# Nanobody mutants against a Pseudomonas syringae monooxygenase

The target was an antibiotic biosynthesis monooxygenase from the Pseudomonas syringae group.

Target sequence: MNTQVKPIVLIAVLKARPGKEAALKEALLTLVEPSRSEPGNIEYVLFEKSDEAGTFYMRECFEHQAALDAHVATAHYQQFSAAAGELLATPPQLIFLDQVSH

Starting nanobody, numbered sequentially along the chain: EVQLVESGGGLVQPGGSLRLSCAASGFIDYIKITGWFRQAPGQEREFVALINSKGYLTDYSDSARGRFTISRDNAKNTVYLQMNSLKPEDTGVYFCAATVWVRGGIVTITTYWGQGTQVTVSS

Predicted complex (target, then binder):
Amino acid sequence: MNTQVKPIVLIAVLKARPGKEAALKEALLTLVEPSRSEPGNIEYVLFEKSDEAGTFYMRECFEHQAALDAHVATAHYQQFSAAAGELLATPPQLIFLDQVSH
Amino acid sequence: EVQLVESGGGLVQPGGSLRLSCAASGFIDYIKITGWFRQAPGQEREFVALINSKGYLTDYSDSARGRFTISRDNAKNTVYLQMNSLKPEDTGVYFCAATVWVRGGIVTITTYWGQGTQVTVSS
Repeated sequence: MNTQVKPIVLIAVLKARPGKEAALKEALLTLVEPSRSEPGNIEYVLFEKSDEAGTFYMRECFEHQAALDAHVATAHYQQFSAAAGELLATPPQLIFLDQVSH
Repeated sequence: EVQLVESGGGLVQPGGSLRLSCAASGFIDYIKITGWFRQAPGQEREFVALINSKGYLTDYSDSARGRFTISRDNAKNTVYLQMNSLKPEDTGVYFCAATVWVRGGIVTITTYWGQGTQVTVSS
């Protein structure tokens, strides 16, 4: 059986509280390398919105749902979550995507 | 909405043991991860241990690994932290936290916190 599990592709939207833009950026940067080291991570890239400092997008790709679940269950993610209430204006928003170009 | 209540803190001598409990109530079916964090005065909250809702994924901070064990009893909606070989450095307020996916037009991730339970390790 040649059934392949579809990768999970998403963009996380992260908006800093007023005055927390630099702190959020640094906290998000500390997530990048540990997340890329997770066995099931395919991509983890941080962007800041060009015309709106303090709004960030994390482009993420995981091999399958279990890999995304494992990402949330890491020490580095949970350490970030401890700071998130002070840094984020709203809870992170997740936009799941289906690839349509080849 | 999720409510978390910690219990089991106290005063203990170095080398002693304590078992913390975190009872969850409310919209608990959406909890994905439950974790323990600790905070000493003037410091940031520090990750200690986590367990996923199904109980098969656990992880620990370096300071907790080998001494602390996280577990869960889903019938009681309760997560435990067994702390052995306690050291003065383990002193702090211990918080339970639940990571929840909040449903809506956009999927969001929210963390709920308990009020904390004091652990003091002193001779």

Nothing here was measured: every structure and every effect on binding is a computed prediction.

## 1. I109→L

In the nanobody's CDR3, I109 lay against target L94 and shared a backbone hydrogen bond with target P92. The predicted outcome of I109→L was a loss of engagement with the target, so the starting design remained the running best.

The mutant could not be placed on the target reliably. Leucine and isoleucine differ only in where they branch, which suggests that shape mattered here.

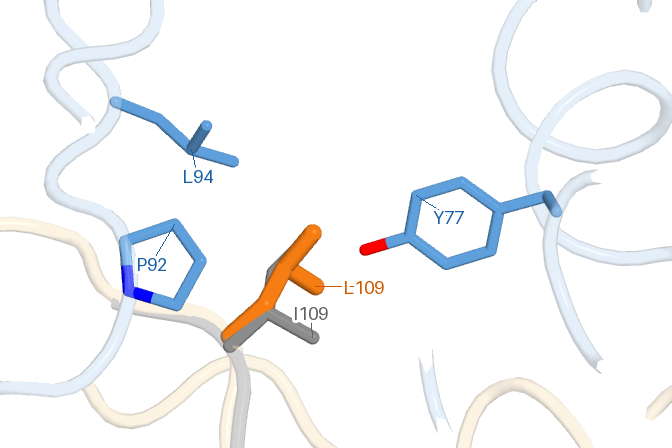
I109→L, with the old side chain in gray, the new one in orange and target residues Y77, P92 and L94 in blue. Each close-up shows one of several predicted models, with close polar atoms joined by dashes; the text counts only contacts that most of the models share.

## 2. I33→V/L57→Y

I33 in CDR1 touched target V72, A73 and Q78, while L57 in CDR2 rested on target A70 and A73. As a result of I33→V/L57→Y, predicted affinity was lost, and the pair was dropped.

No dependable complex emerged. One side chain had shrunk and the other had grown, and this mutant alone could not show which was responsible.

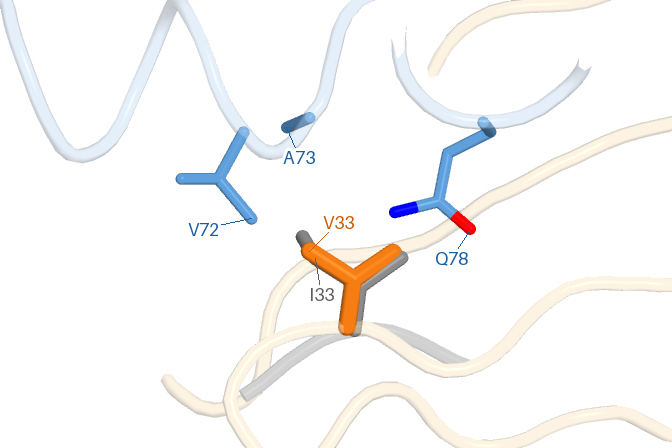
The I33→V mutation beside target V72, A73 and Q78.

## 3. I33→V

This time I33 was shortened on its own, removing one carbon from the side chain facing target V72, A73 and Q78. Relative to the running best, predicted binding improved greatly, and I33→V was carried forward.

V33 kept the same partners, so the contacts did not explain the gain, although the smaller residue may have fitted more comfortably. The result also pointed to L57→Y as the liability in mutant 2.

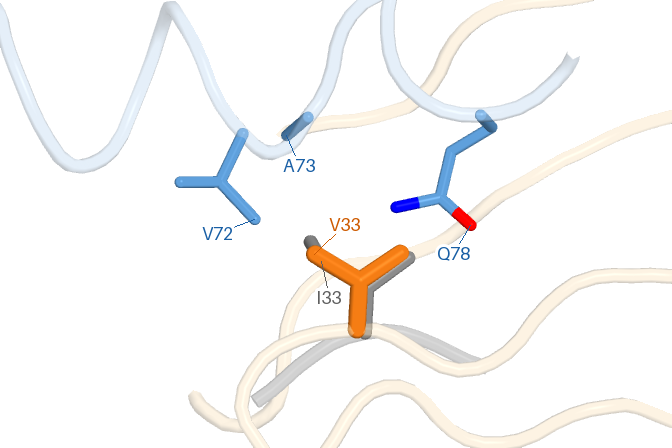
I33→V with target V72, A73 and Q78.

## 4. L57→V

The CDR2 leucine lying against target A70 and A73 was replaced by the shorter valine. Compared with the running best, L57→V was predicted to bind more weakly and was not kept.

V57 only grazed target A73, and the nanobody's D59 lost its hydrogen bond to the backbone of target A75. Alanines protrude very little, so valine was probably too short to reach them well.

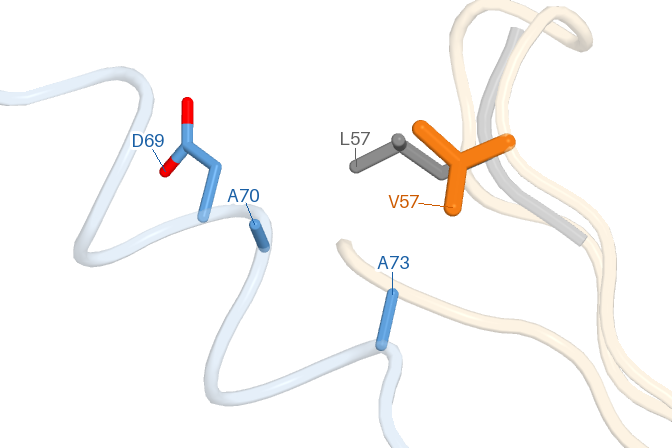
L57→V near target D69, A70 and A73.

## 5. I106→S

I106 in CDR3, which leaned on target Q93, became a small, polar serine. The modelled hold on the target was neither tighter nor looser, and I106 stayed.

S106 still lay against target Q93 and also formed a hydrogen bond with it. Glutamine offers both methylene groups and a polar amide, so the new bond may have offset the loss of nonpolar surface.

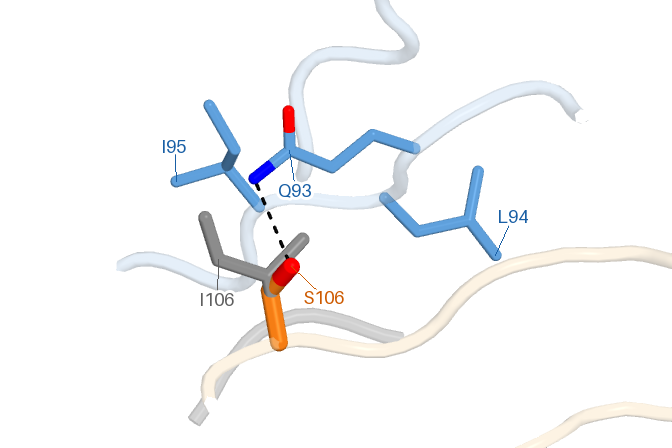
I106→S alongside target Q93, L94 and I95.

## 6. T111→L

T111 in CDR3 formed a hydrogen bond with S81, on a helix of the target. The computed outcome of T111→L was an improvement in engagement, and this mutant became the running best.

L111 rested against target S81, with no hydroxyl to offer it. Hydrogen bonds exposed to water often contribute little, so covering the helix with a larger nonpolar side chain was plausibly the better trade.

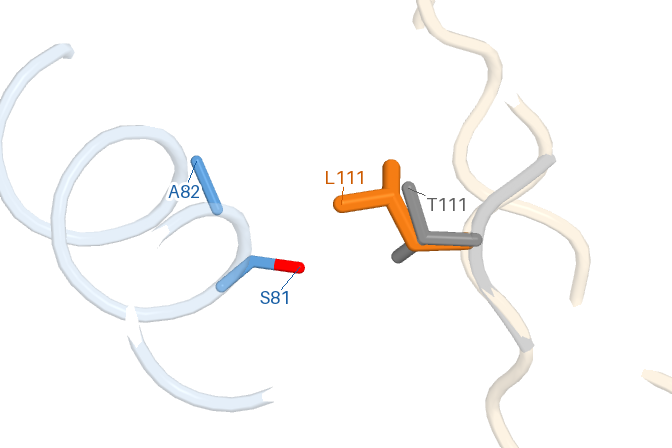
T111→L next to target S81 and A82.

## 7. L57→I

L57, the CDR2 contact with target A70 and A73, was exchanged for its isomer. With L57→I, predicted affinity was neither gained nor lost, and leucine was retained.

I57 reached both alanines, although the hydrogen bond from nanobody D59 to the backbone of target A75 disappeared. That bond therefore seemed dispensable, leaving poor reach as the likelier reason for valine's result in mutant 4.

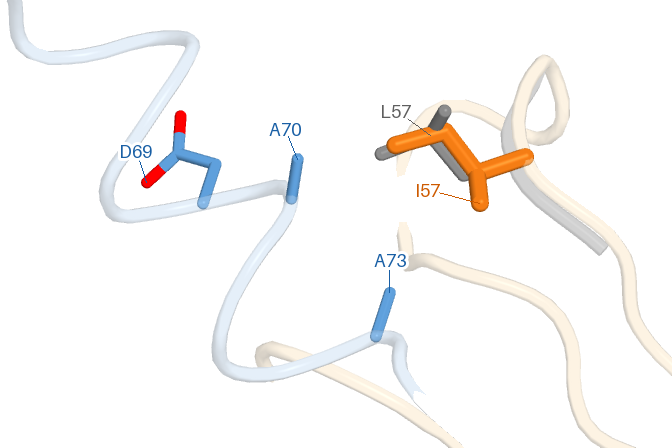
L57→I near target D69, A70 and A73.

## 8. L50→Q/N52→W

Within CDR2, L50 sat against target A73, T74 and Q78, whereas N52 only brushed target A73. Relative to the running best, modelled binding deteriorated sharply with L50→Q/N52→W, and neither mutation was kept.

The mutant's position on the target was uncertain. A polar amide in place of a well-packed leucine could have been costly, as could a bulky ring in place of asparagine, but the effects could not be separated.

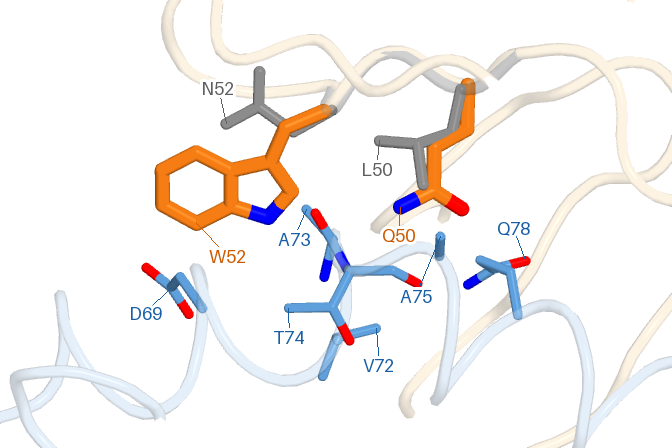
L50→Q/N52→W laid onto the earlier design's pose, with target D69, V72, A73, T74, A75 and Q78.

## 9. Y30→S

Y30 in CDR1 had no lasting contact with the target. Set against the running best, Y30→S was roughly equivalent in predicted binding and was not adopted.

S30 likewise stayed clear of the target. The aromatic ring apparently did little for the interface, either directly or by supporting its loop.

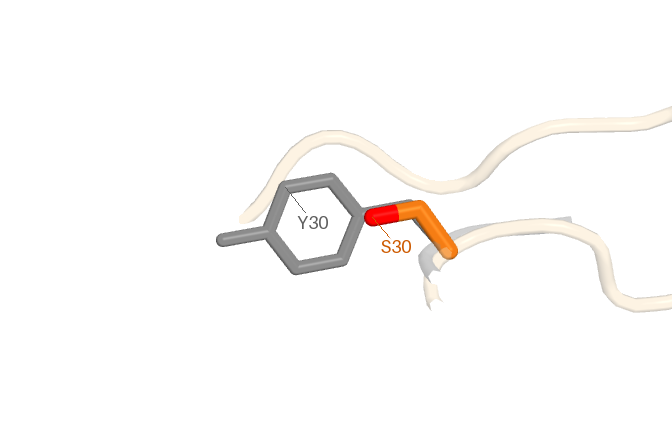
Y30→S, with no target residue close enough to be drawn.

## 10. I109→L

I109→L was now made in the design carrying V33 and L111, where this CDR3 isoleucine touched target P92 and L94 and bonded to the backbone of P92. The predicted effect was a looser hold, so I109 stayed.

L109 preserved the backbone bond and lay against target Y77 and L94. Elsewhere, nanobody T99 gained contact with target V72, while nanobody W101 lost target V72 and L94. The altered branching may have unsettled the local packing, and isoleucine also tends to suit an extended backbone better.

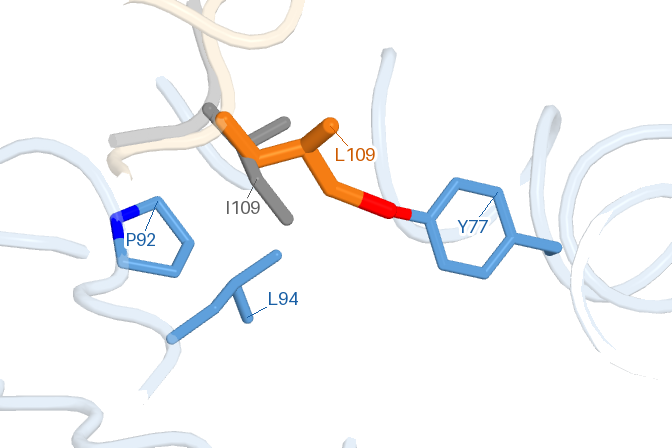
I109→L among target Y77, P92 and L94.

## 11. T110→Y

T110 in CDR3 made only glancing contact with P91, in a loop of the target. The expected outcome of T110→Y was a large loss of engagement, and the mutation was discarded.

No trustworthy bound structure was obtained. Since the neighboring I109 bonded to the target's backbone, there may have been little room for an aromatic ring. A light contact need not mean that there is space to fill.

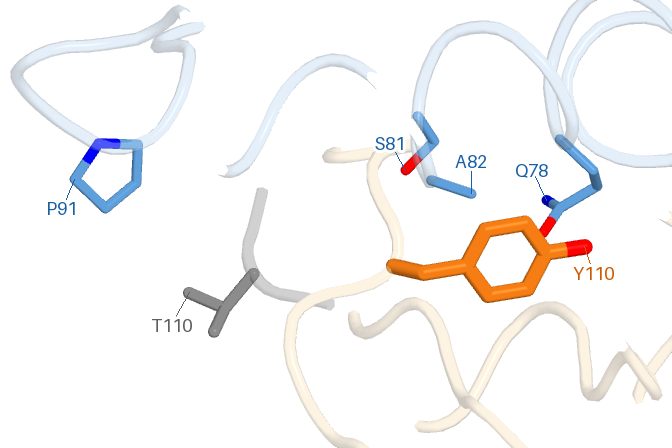
T110→Y laid onto the earlier design's pose, with target Q78, S81, A82 and P91.

## 12. W101→L/T110→W

In CDR3, W101 spread across target L68, V72, L94 and F96, while T110 just reached target P91. As a result of W101→L/T110→W, much of the predicted affinity was lost, and the running best stood.

The binding geometry was too uncertain to read. A large ring at position 110 was a reasonable suspect after mutant 11, but this pair could not reveal the effect of W101→L itself.

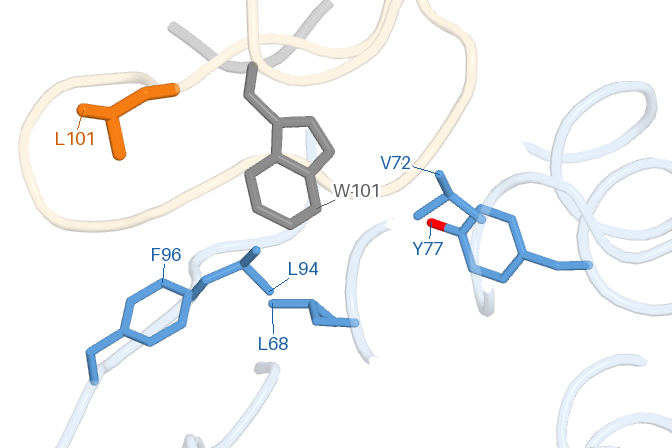
The W101→L mutation with target L68, V72, Y77, L94 and F96.

## 13. Y56→D

Y56 in CDR2, which skimmed target D69, became a negatively charged aspartate. Relative to the running best, computed binding remained essentially unchanged, so the mutant was not taken up.

D56 made no persistent contact with the target. Presumably the tyrosine had contributed little, and the short aspartate stayed far enough from target D69 to avoid much repulsion.

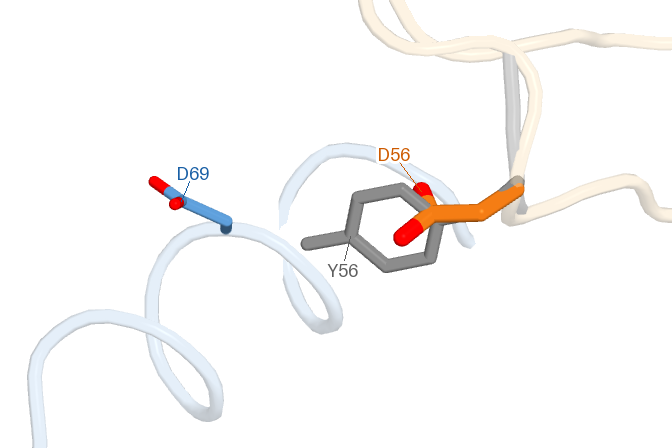
Y56→D near target D69.

## 14. V33→K

V33 in CDR1, nestled against target V72, A73 and Q78, was replaced by lysine. Against the running best, V33→K was predicted to be far weaker and was rejected.

The mutant had no well-defined placement on the target. A site that preferred valine even to isoleucine probably had no room for a long side chain, and burying a charge there would have added to the cost.

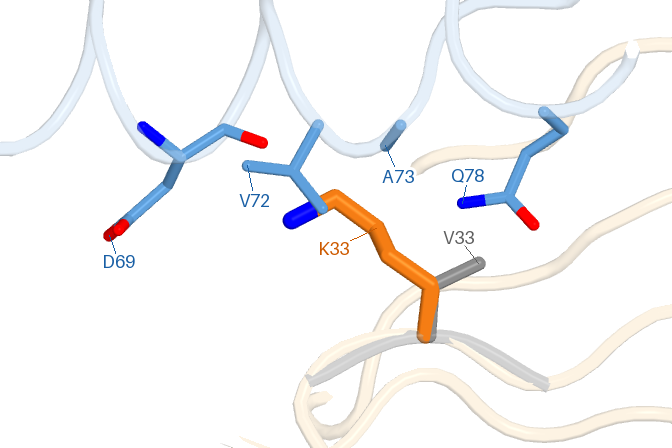
V33→K laid onto the earlier design's pose, with target D69, V72, A73 and Q78.

## 15. L57→V

L57→V was repeated with L111 now present, again shortening the CDR2 residue that met target A70 and A73. The modelled hold on the target loosened, and L57 was kept.

As before, V57 scarcely reached target A73, and nanobody D59 lost its bond to the backbone of target A75. The apparent need for reach at position 57 had survived the change in CDR3.

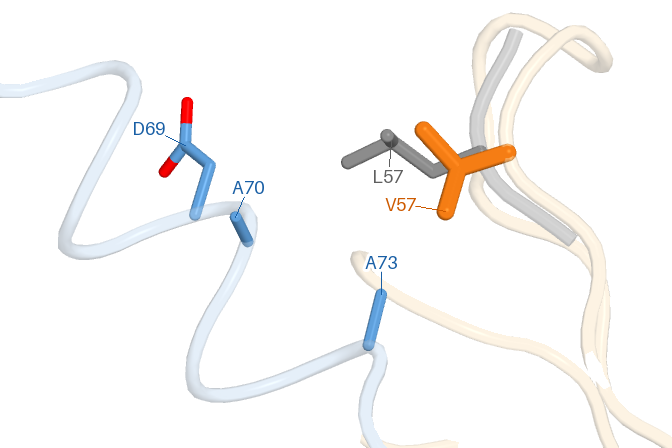
L57→V beside target D69, A70 and A73.

## 16. V33→L/T99→R

V33 in CDR1 contacted target V72, A73 and Q78, and T99 in CDR3 formed a hydrogen bond with that same Q78. The predicted outcome of V33→L/T99→R was a severe loss of engagement, and both mutations were dropped.

No reliable complex was available to inspect. Both mutations added bulk around target Q78, so crowding was plausible, though neither could be singled out.

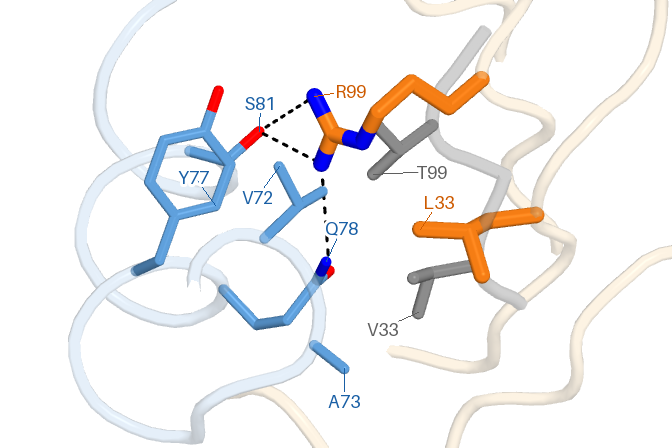
V33→L/T99→R with target V72, A73, Y77, Q78 and S81.

## 17. L50→Y

L50 in CDR2 covered target A73, T74 and Q78. As a result of L50→Y, computed affinity fell steeply, and leucine stayed.

Y50 touched target Q78 and formed a hydrogen bond with it, but gave up A73 and T74. The nanobody's F47, L57 and L111 lost their packing against target Q79, A73 and S81, respectively, although F47 gained a backbone hydrogen bond to Q79 and L57 met target D69. The larger ring seemed to have shifted the interface, at a cost the new bonds did not repay.

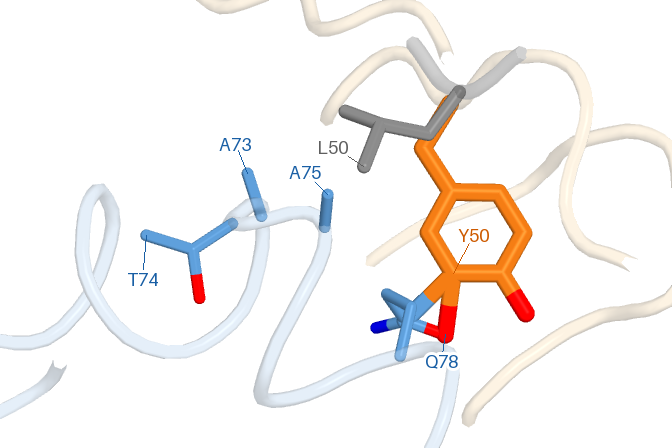
L50→Y among target A73, T74, A75 and Q78.

## 18. Y56→D/W101→L

Y56 in CDR2 lightly touched target D69, and W101 in CDR3 lay across target L68, V72, L94 and F96. Relative to the running best, predicted binding improved with Y56→D/W101→L, and both mutations were carried forward.

D56 had no stable contact and L101 only grazed target L94, but nanobody T99 and I109 both gained contact with target V72. Because Y56→D alone had been neutral, W101→L probably supplied the gain, perhaps by letting the rest of CDR3 settle closer. This also strengthened the case against T110→W in mutant 12.

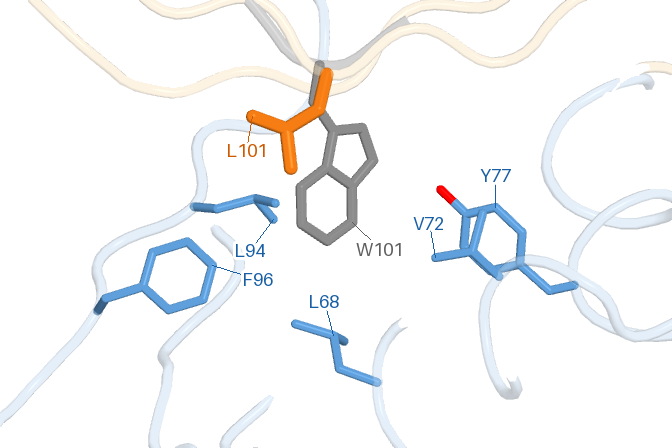
The W101→L mutation beside target L68, V72, Y77, L94 and F96.

## 19. L111→G

L111 in CDR3, by now resting on target S81 and A82, was reduced to glycine. The expected effect was a looser hold on the target, and the mutation was not kept.

G111 made no sustained contact. Removing the side chain probably uncovered this part of the helix and may also have made CDR3 more flexible.

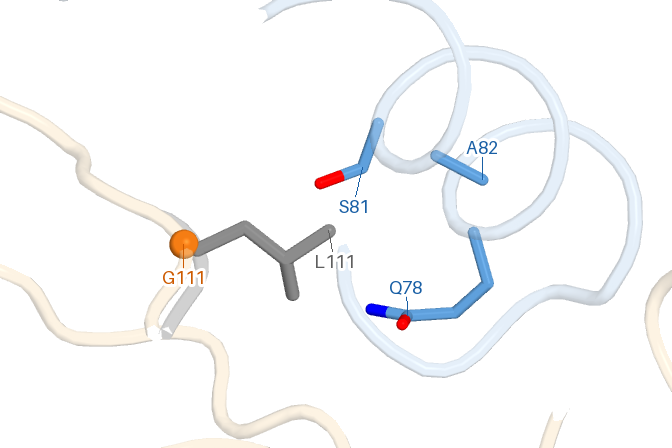
L111→G near target Q78, S81 and A82.

## The overall best design

Mutant 18 ranked highest. It carried I33→V/Y56→D/W101→L/T111→L and was predicted to bind far better than the starting nanobody, with a confidently modelled interface.

Final sequence: EVQLVESGGGLVQPGGSLRLSCAASGFIDYIKVTGWFRQAPGQEREFVALINSKGDLTDYSDSARGRFTISRDNAKNTVYLQMNSLKPEDTGVYFCAATVLVRGGIVTITLYWGQGTQVTVSS

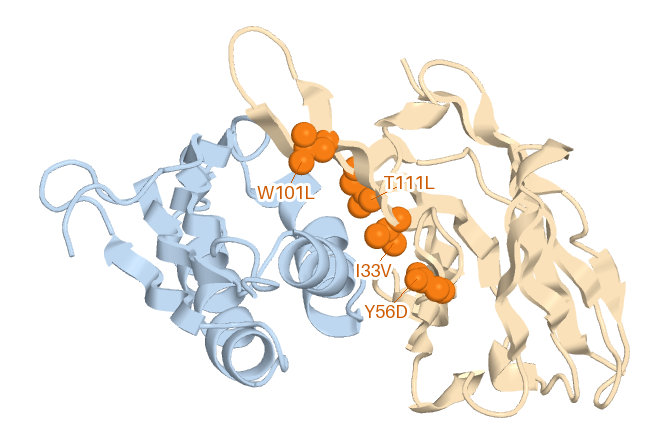
The whole final complex, with the target in pale blue, the nanobody in pale orange and the side chains that differ from the start as orange spheres.

## What this target wants from a binder

The predictions favored closely fitted, mostly nonpolar side chains along the target's largely helical stretch from A70 to A82. Target Q78 was central, surrounded by the nanobody's V33, F37, F47 and L50 and hydrogen-bonded to its T99. Among the residues tried, the nanobody did best with a small valine at 33, leucine at 50, leucine or isoleucine at 57 to reach target A70, and leucine at 111 to cover target S81 and A82. The framework aromatics F37, F47 and W113 also lay on this surface but were never varied.

At target P92 to L94, the favored designs paired backbone to backbone through the nanobody's V107 and I109, with I106 and T108 packed alongside. Isoleucine was preferred to leucine at 109, and leucine apparently to tryptophan at 101, even though it touched less of the target. Nanobody positions 30, 56 and 106 tolerated the smaller polar residues tried.

The predictions argued against lysine at nanobody position 33, large aromatic rings at 50 and 110 and probably at 57, and shortening to valine at 57 or glycine at 111. Overall, they favored side chains long enough to reach the target and compact enough to let their neighbors pack.